Client: The target is a CheY-like chemotaxis protein from Actinoplanes. Where does my 73-residue minibinder sit on it?

Target sequence: MRVTTSASTETGSSHCEAPASGDGSTVLVVEDEQALARVVTRILATGGYHVRAAGGGPEALRLYAEYGCDLLLTDVIMPEMSGPRLAALLHEQNPELPVVYMSGYSNGLLDKTHVLDEGITFVEKPFTAYELLQKVAAALGADSGSRR

Starting binder: SLEALRRRALERARELMPDVEDAYYNEDGFEFDDDDDFEIEAVLQLVDENGRPAYGVILRNGDRRRLVVFRKQ

Backbone model:
């Protein structure tokens, strides 16, 4: 009796290799101020994330269609298309996509619902780099939609 | 006017990180290369004297913290 067991021990689950809490995870950053988008990108890259940045909702939709992402990080208020509208459109395609909102003045408008909405979190401006990274990691770790 | 924005920005930044030493305004926005050796520590949203958006970024280089202030481009 021959027993042939192929142990393909390769790597199905290797989003995160490094302990920097997200090596290999892709964050789609949506921010209409280019300097802020670059700042946020650098914070996230330091945290071990791969980042793509869009200056608004339409560009974000195109980048998502071409590359996908593991998490959407978007401003709430943007010209043409709001962050919540963008998230809704992406959720039609991927209902499990984690979303983190960057909120400025309108923190109170989202605050009531973020406790009730699973998979949705926000970070308030002003924020520290640590606060941003903590929120992104939590959104990815708790419900990253890594089940495909 | 610009000095007033810088002063307000610094006051707000110090509420978050009391040891921010100074602030300066960058008229051309905020540009940096990926291999610049500062760390970005915080992002602030501000309003200038004309009601338009402005921003602050707290940087650390070594033990010193500074604030860069710029208007929305």
């Amino acid at each position: 009796m021959r027993v042939t067991t192929s142990a393909s021990t390769e790597t199905g689950s290797s989003h995160c290799e490094a302990p920097a809490s997200g090596d290999g995870s892709t964050v789609l950053v949506v921010e209409d101020e280019q300097a802020l988008a670059r700042v946020v990108t650098r914070i996230l890259a330091t945290g071990g994330y791969h980042v793509r940045a869009a200056g608004g909702g339409p560009e974000a939709l195109r980048l998502y269609a071409e590359y996908g992402c593991d998490l959407l990080l978007t401003d709430v208020i943007m010209p043409e298309m709001s962050g919540p509208r963008l998230a809704a459109l992406l959720h039609e395609q991927n209902p499990e996509l984690p979303v983190v909102y960057m909120s400025g003045y309108s923190n109170g408008l989202l605050d009531k619902t973020h406790v009730l909405d699973e998979g949705i979190t926000f970070v308030e401006k002003p924020f520290t780099a640590y606060e941003l990274l903590q929120k992104v990691a939590a959104a990815l770790g708790a419900d990253s939609g890594s089940r495909r | 006017s610009l000095e007033a924005l810088r002063r307000r920005a610094l006051e707000r930044a110090r509420e978050l990180m009391p040891d921010v030493e100074d602030a300066y305004y960058n008229e051309d926005g905020f540009e940096f290369d990926d291999d610049d050796d500062f760390e970005i520590e915080a992002v602030l949203q501000l309003v200038d004297e004309n009601g338009r958006p402005a921003y602050g970024v707290i940087l650390r280089n070594g033990d010193r913290r500074r604030l860069v202030v710029f208007r929305k481009q």

Consultant: It covers a helical face and the neighbouring loops, a site mixing hydrophobic and charged side chains. Every structure and binding outcome here is computed, not measured. Each trial mutates the baseline, meaning the best design so far. Residues belong to the binder unless I assign them to the target.

Client: Do Asp33 to Thr, Phe38 to Met and Lys72 to His favour binding or disfavour it?

Consultant: They are predicted to disfavour it strongly. Loop positions 33 and 38 lose their backbone hydrogen bonds to target Arg42, although Asp34 gains a salt bridge there. His72, probably uncharged, merely rests against target Glu33, whereas lysine forms salt bridges with target Asp32 and Glu33.

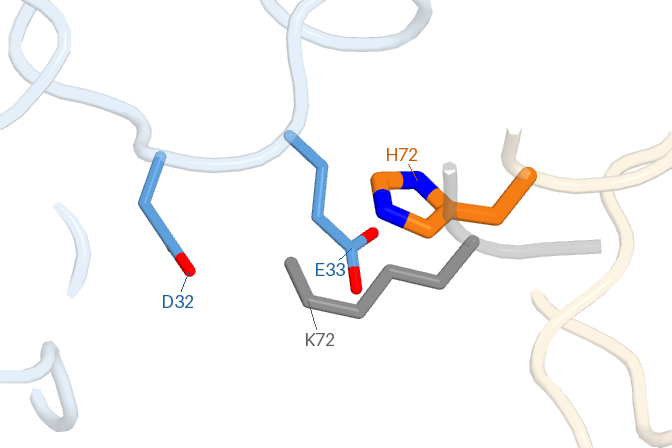
Lys72 to His near target Asp32 and Glu33, with the old side chain gray, the new one orange and target residues blue. In every panel, a dashed line is a polar contact in that particular model; some don't hold up in repeat predictions, and the text doesn't count them.

Client: Predict the consequence of Arg12 to Leu and Tyr55 to Gln for target engagement.

Consultant: Probably weaker engagement. Helix position 12 makes no lasting contact either way. On strand 3, Tyr55 lies against target Glu33 and Leu36, while glutamine only grazes the surface, so lost ring packing is a plausible cause.

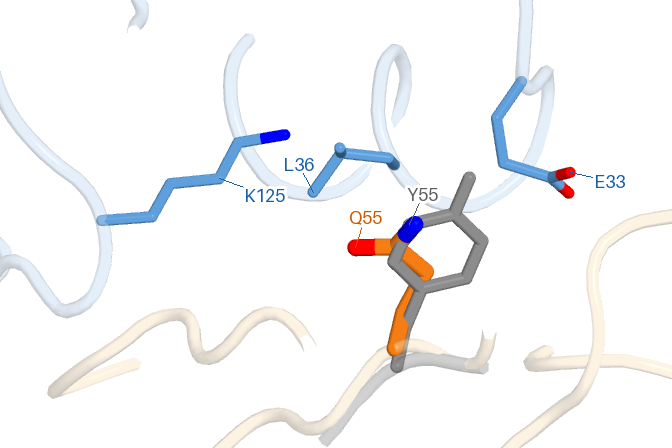
Tyr55 to Gln near target Glu33, Leu36 and Lys125.

Client: Are Glu41 to His and Lys72 to Arg good or bad news for binding?

Consultant: Bad news: predicted binding suffers. Position 41 keeps its backbone bond to target Ala129. Arg72 pairs with target Glu31 and Asp32, but the binder shifts and Phe38 loses its hydrogen bond to target Arg42.

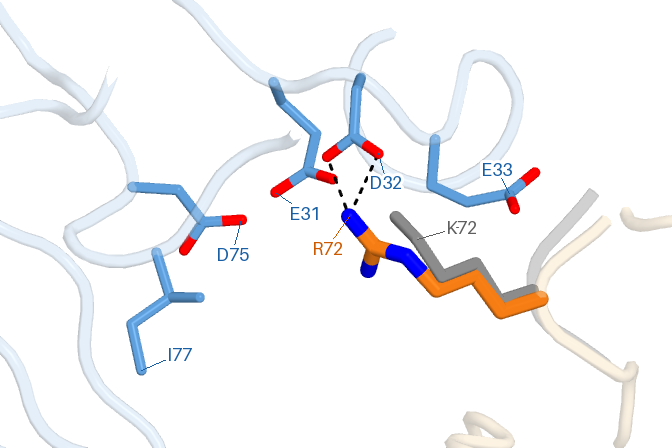
Lys72 to Arg near target Glu31, Asp32 and Glu33, with the old binder laid onto the new pose.

Client: How do Ile40 to Val and Phe70 to Gln alter recognition of the target?

Consultant: Modelled recognition worsens. On strand 2, the shorter valine still meets target Val39 and Ile43 but no longer reaches target Arg42. On strand 4, Gln70 gives up the ring's contact with target Ala35. Either loss of packing could matter.

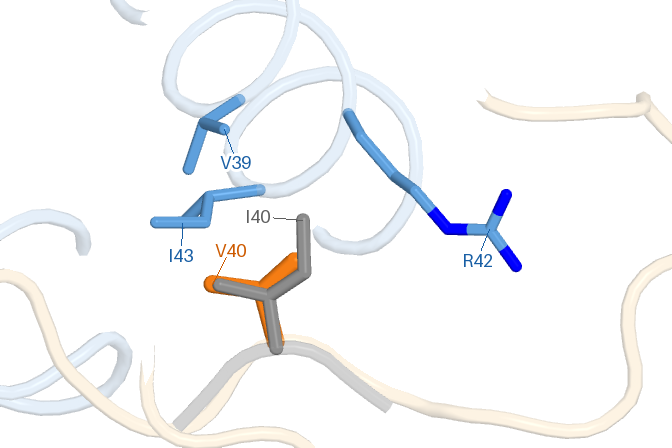
Ile40 to Val near target Val39, Arg42 and Ile43.

Client: What happens to binding with Phe38 to Gln and Gln73 to Lys?

Consultant: Predicted binding decreases. Both positions keep their backbone hydrogen bonds, but Gln38 lacks the ring's packing against target Arg42, and Phe32 loses its bond to target Arg38. The ring may help organise this loop.

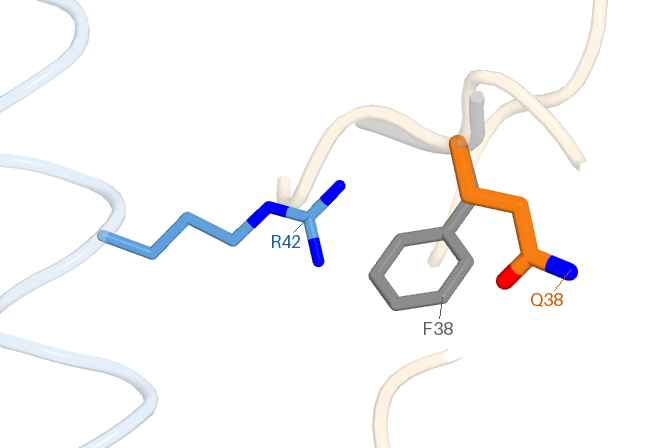
Phe38 to Gln near target Arg42.

Client: Do Phe32 to His, Phe38 to Thr and Gln73 to Met favour binding or disfavour it?

Consultant: They heavily disfavour it in the prediction. Phe32 lies across target Arg38, Val39 and Arg42, whereas histidine finds no stable contact. Thr38 retains only the backbone bond, and Met73 lets go of target Glu33.

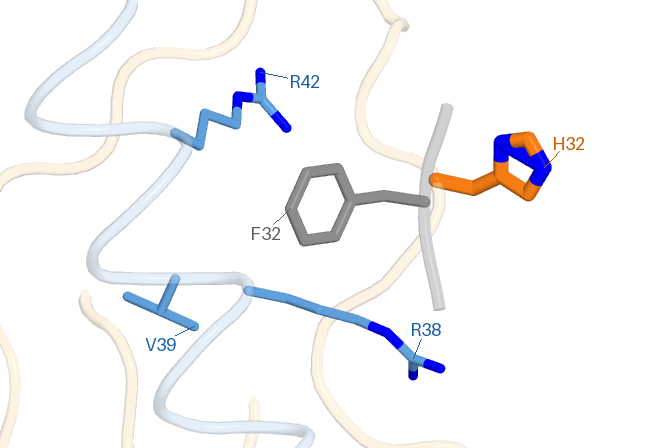
Phe32 to His near target Arg38, Val39 and Arg42.

Client: What do you predict for engagement with Asp34 to Ser and Gln73 to Phe?

Consultant: Probably weaker engagement. Loop position 34 only brushes target Arg42 either way, while terminal Phe73 loses the backbone hydrogen bond to target Glu33. That loss, or removing negative charge near the arginine, may be responsible.

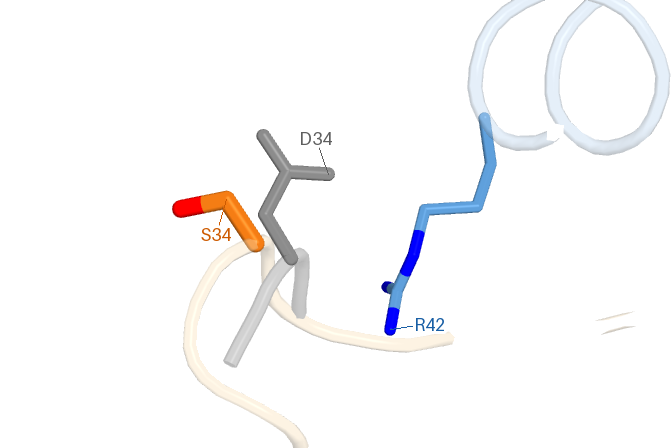
Asp34 to Ser near target Arg42.

Client: Are Phe32 to Met, Glu41 to Leu and Val57 to Leu good or bad news?

Consultant: Very bad news for predicted binding. In the baseline, Phe32 and Val57 both touch target Val39, and Glu41 bonds to target Ala129 through its backbone. The mutant cannot be placed reliably on the target, so its contacts offer no explanation.

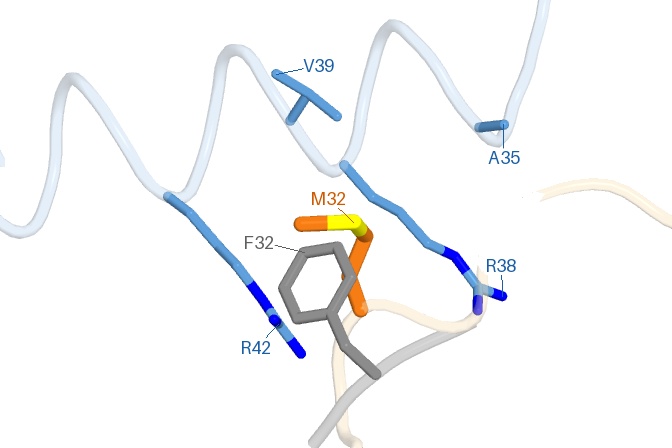
Phe32 to Met with target Ala35, Arg38, Val39 and Arg42.

Client: How do Leu16 to Tyr, Phe30 to Leu, Ile40 to Val and Ala42 to Leu alter recognition?

Consultant: Recognition is predicted to worsen. Positions 16 and 42 still meet target Pro126 and Thr128, respectively. However, Leu30 only skims target Val39, where phenylalanine sits snugly, and Val40 again falls short of target Arg42, suggesting looser coverage of the helix.

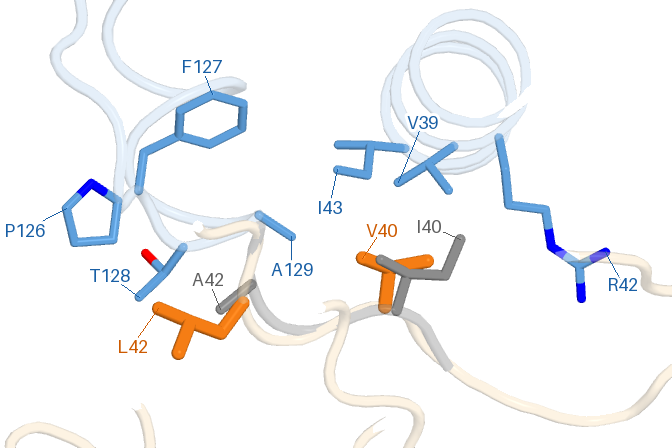
Ile40 to Val and Ala42 to Leu near target Val39, Arg42, Ile43 and Thr128.

Client: Suppose the mutations are Phe32 to Ser and Phe38 to Leu. What happens?

Consultant: Computed binding falls sharply. Little Ser32 keeps none of the ring's contacts, and Leu38 holds target Arg42 only through its backbone. Asp33 and Asp36 lose their bonds to that arginine while Asp35 gains one, which suggests a rearranged loop.

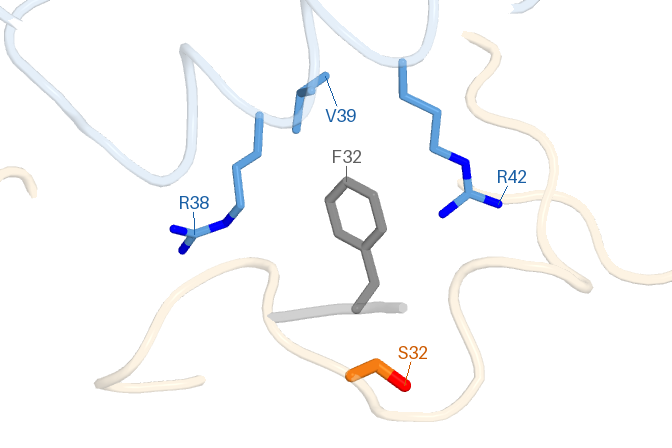
Phe32 to Ser near target Arg38, Val39 and Arg42.

Client: Do Phe30 to Ile, Asp37 to Glu and Lys72 to His favour binding or disfavour it?

Consultant: They are expected to disfavour it. Position 30 moves its contact from target Val39 to target Ala35, and position 37 stays peripheral. His72 hydrogen-bonds to target Asp32 but lacks lysine's salt bridges, probably a poorer match for that acidic loop.

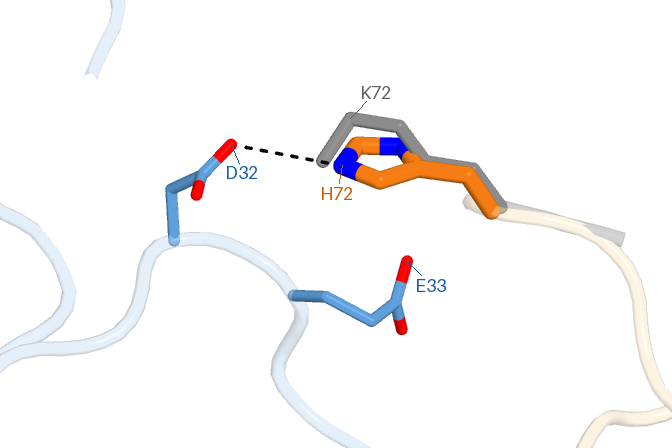
Lys72 to His near target Asp32 and Glu33.

Client: Predict the consequence of Glu41 to Leu, Pro53 to Ile and Leu59 to Met.

Consultant: Probably stronger engagement, and all three enter the baseline. Leu41 keeps the backbone bond to target Ala129, while positions 53 and 59 on strand 3 have no persistent target contact before or after. The contacts don't explain the gain, though isoleucine generally suits a strand better than proline.

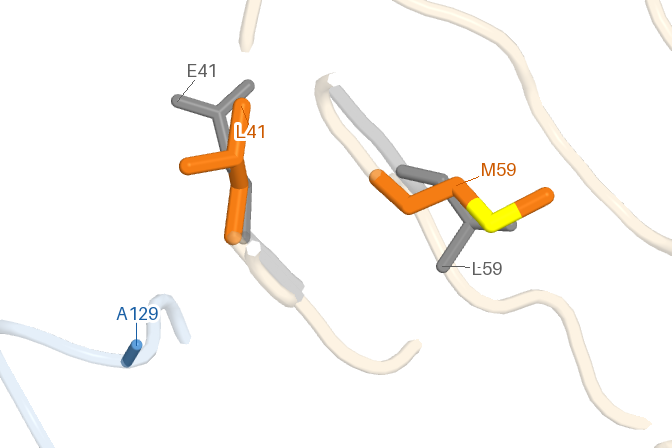
Glu41 to Leu and Leu59 to Met, shown with target Ala129.

Client: Are Glu31 to Lys, Phe32 to Arg, Phe70 to Tyr and Lys72 to Arg good or bad news?

Consultant: Bad news: modelled binding drops. Tyr70 adds a hydrogen bond to target Glu33, and Arg72 a salt bridge to target Glu31. Position 31 stays off the interface, and Arg32 loses phenylalanine's hold on the target helix, which may outweigh those additions.

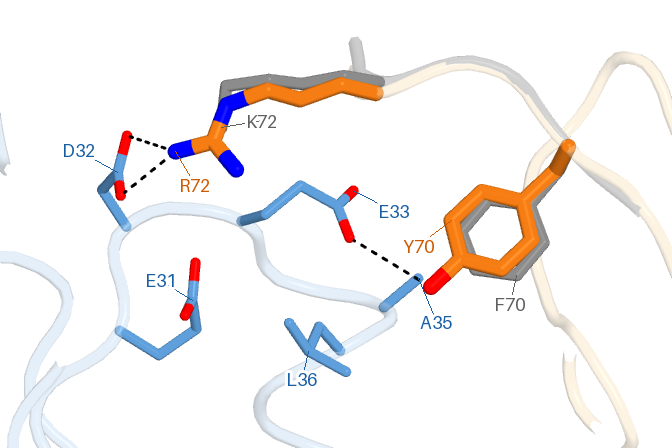
Lys72 to Arg and Phe70 to Tyr near target Glu31, Asp32, Glu33 and Ala35.

Client: How do Ala42 to Met and Gln45 to Glu alter recognition?

Consultant: Predicted recognition improves, and both join the baseline. On strand 2, Met42 keeps alanine's contact with target Thr128. Glu45 still lies against target Lys125, now forming a salt bridge, and also reaches target Gly104. Charge pairing is a plausible reason, but methionine may contribute too.

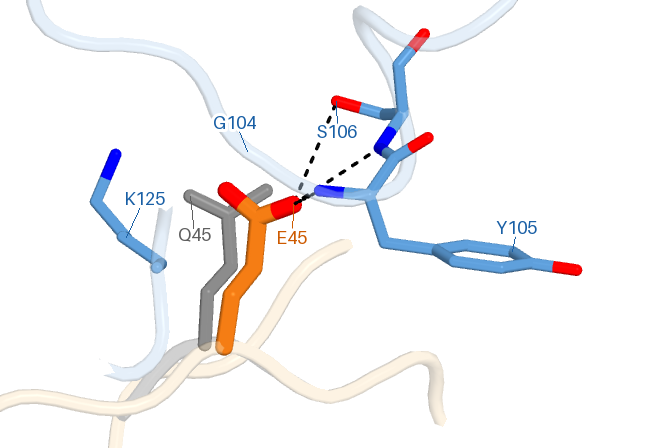
Gln45 to Glu near target Gly104, Tyr105, Ser106 and Lys125.

Client: What happens with Asp33 to Glu, Val47 to Glu, Asn61 to Arg and Val68 to Arg?

Consultant: Predicted binding increases, so the baseline takes all four. Binder Glu33 preserves the backbone bond to target Arg42, and Glu47 now just grazes target Ser106. Strand positions 61 and 68 remain without lasting target contacts. Nothing at the interface clearly accounts for the improvement.

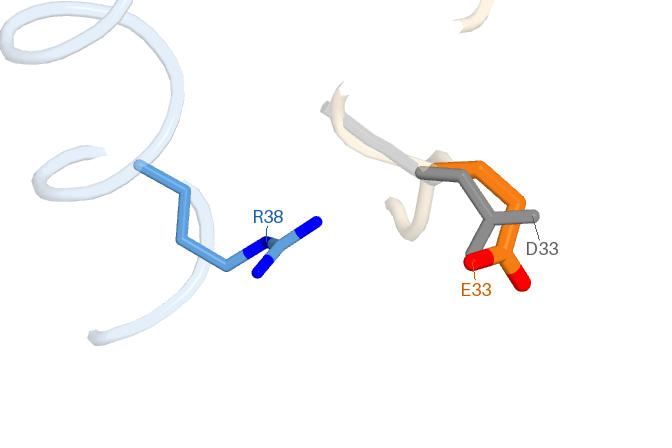
Asp33 to Glu near target Arg38.

Client: Do Phe32 to Tyr, Asp37 to Ser and Met42 to Phe favour binding or disfavour it?

Consultant: The prediction strongly disfavours them. Phe42 spreads beyond target Thr128 onto target Pro126 and Phe127, and position 37 stays marginal. Tyr32 still touches target Arg38 but loses its backbone bond there, along with contact with target Val39 and Arg42. Its hydroxyl may fit that patch poorly.

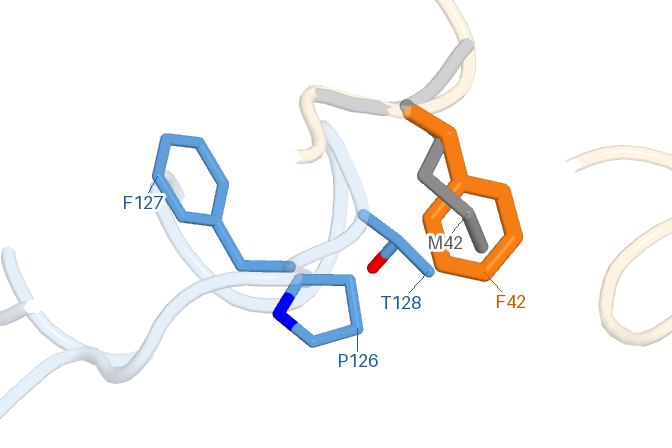
Met42 to Phe near target Pro126, Phe127 and Thr128.

Client: Predict the effect of Phe38 to Tyr and Gln73 to Glu on engagement.

Consultant: Probably weaker engagement. Both positions keep their contacts, yet Phe32 comes away from target Arg38 and Val39. Tyrosine may disturb the loop, or Glu73 may be repelled by the target's acidic patch.

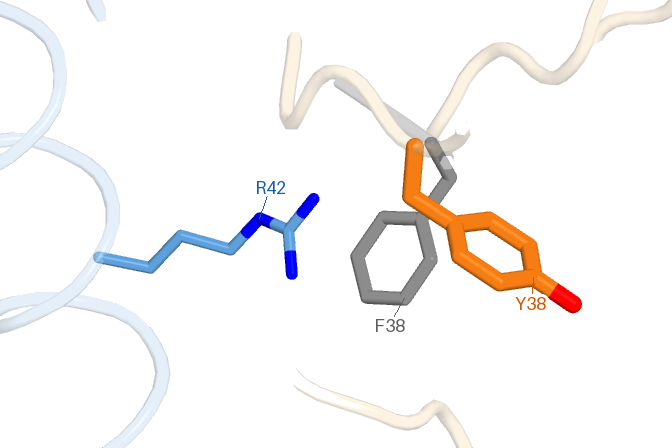
Phe38 to Tyr near target Arg42.

Client: Are Phe30 to Gly, Phe32 to Tyr, Tyr55 to Leu and Phe70 to Tyr good or bad news?

Consultant: Bad news: expected binding declines. Gly30 and Tyr32 leave target Val39. Leu55 and Tyr70 retain hydrophobic contacts but lose target Glu33, and Lys72 and Gln73 lose their bonds to the acidic loop. A salt bridge from Glu45 to target Lys125 apparently cannot compensate.

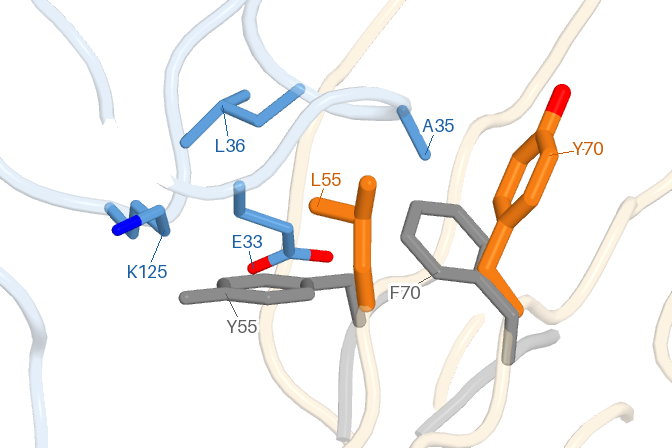
Tyr55 to Leu and Phe70 to Tyr near target Glu33, Ala35, Leu36 and Lys125.

Client: Which design comes out best overall?

Consultant: The one combining Asp33 to Glu, Glu41 to Leu, Ala42 to Met, Gln45 to Glu, Val47 to Glu, Pro53 to Ile, Leu59 to Met, Asn61 to Arg and Val68 to Arg. It is predicted to bind far better than the start, with a confidently modelled interface.

Final binder: SLEALRRRALERARELMPDVEDAYYNEDGFEFEDDDDFEILMVLELEDENGRIAYGVIMRRGDRRRLRVFRKQ

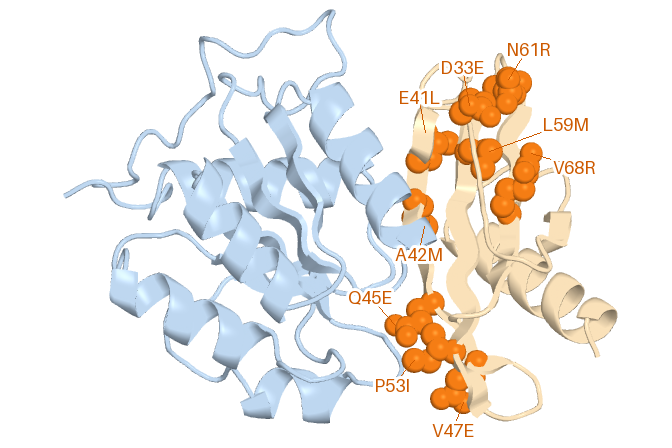
The final complex, with the target pale blue, the binder pale orange and side chains that differ from the start as orange spheres.

Client: So what does this target want from a binder?

Consultant: The predictions favour hydrophobic cover around target Val39 from Phe30, Phe32, Ile40 and Val57, with Phe38 and the loop backbone holding target Arg42. They also favour aromatic Tyr55 and Phe70 beside target Leu36 and Ala35, and Lys72 and Gln73 at the acidic loop.

Positions 41 and 43 pair backbone to backbone with target Ala129 and Phe127, flanked by nonpolar Leu16, Met42 and Leu44. Glutamate appears to suit position 45, although in the final model it hydrogen-bonds to the backbone of target Tyr105 and touches target Lys125 without a salt bridge.

Mutations always come in groups here, so individual preferences are inferences. Still, the predictions argue against replacing Phe32 or Phe38, even with tyrosine, shortening Ile40, or exchanging Lys72 for histidine or arginine. They favour keeping that core and varying the positions around it.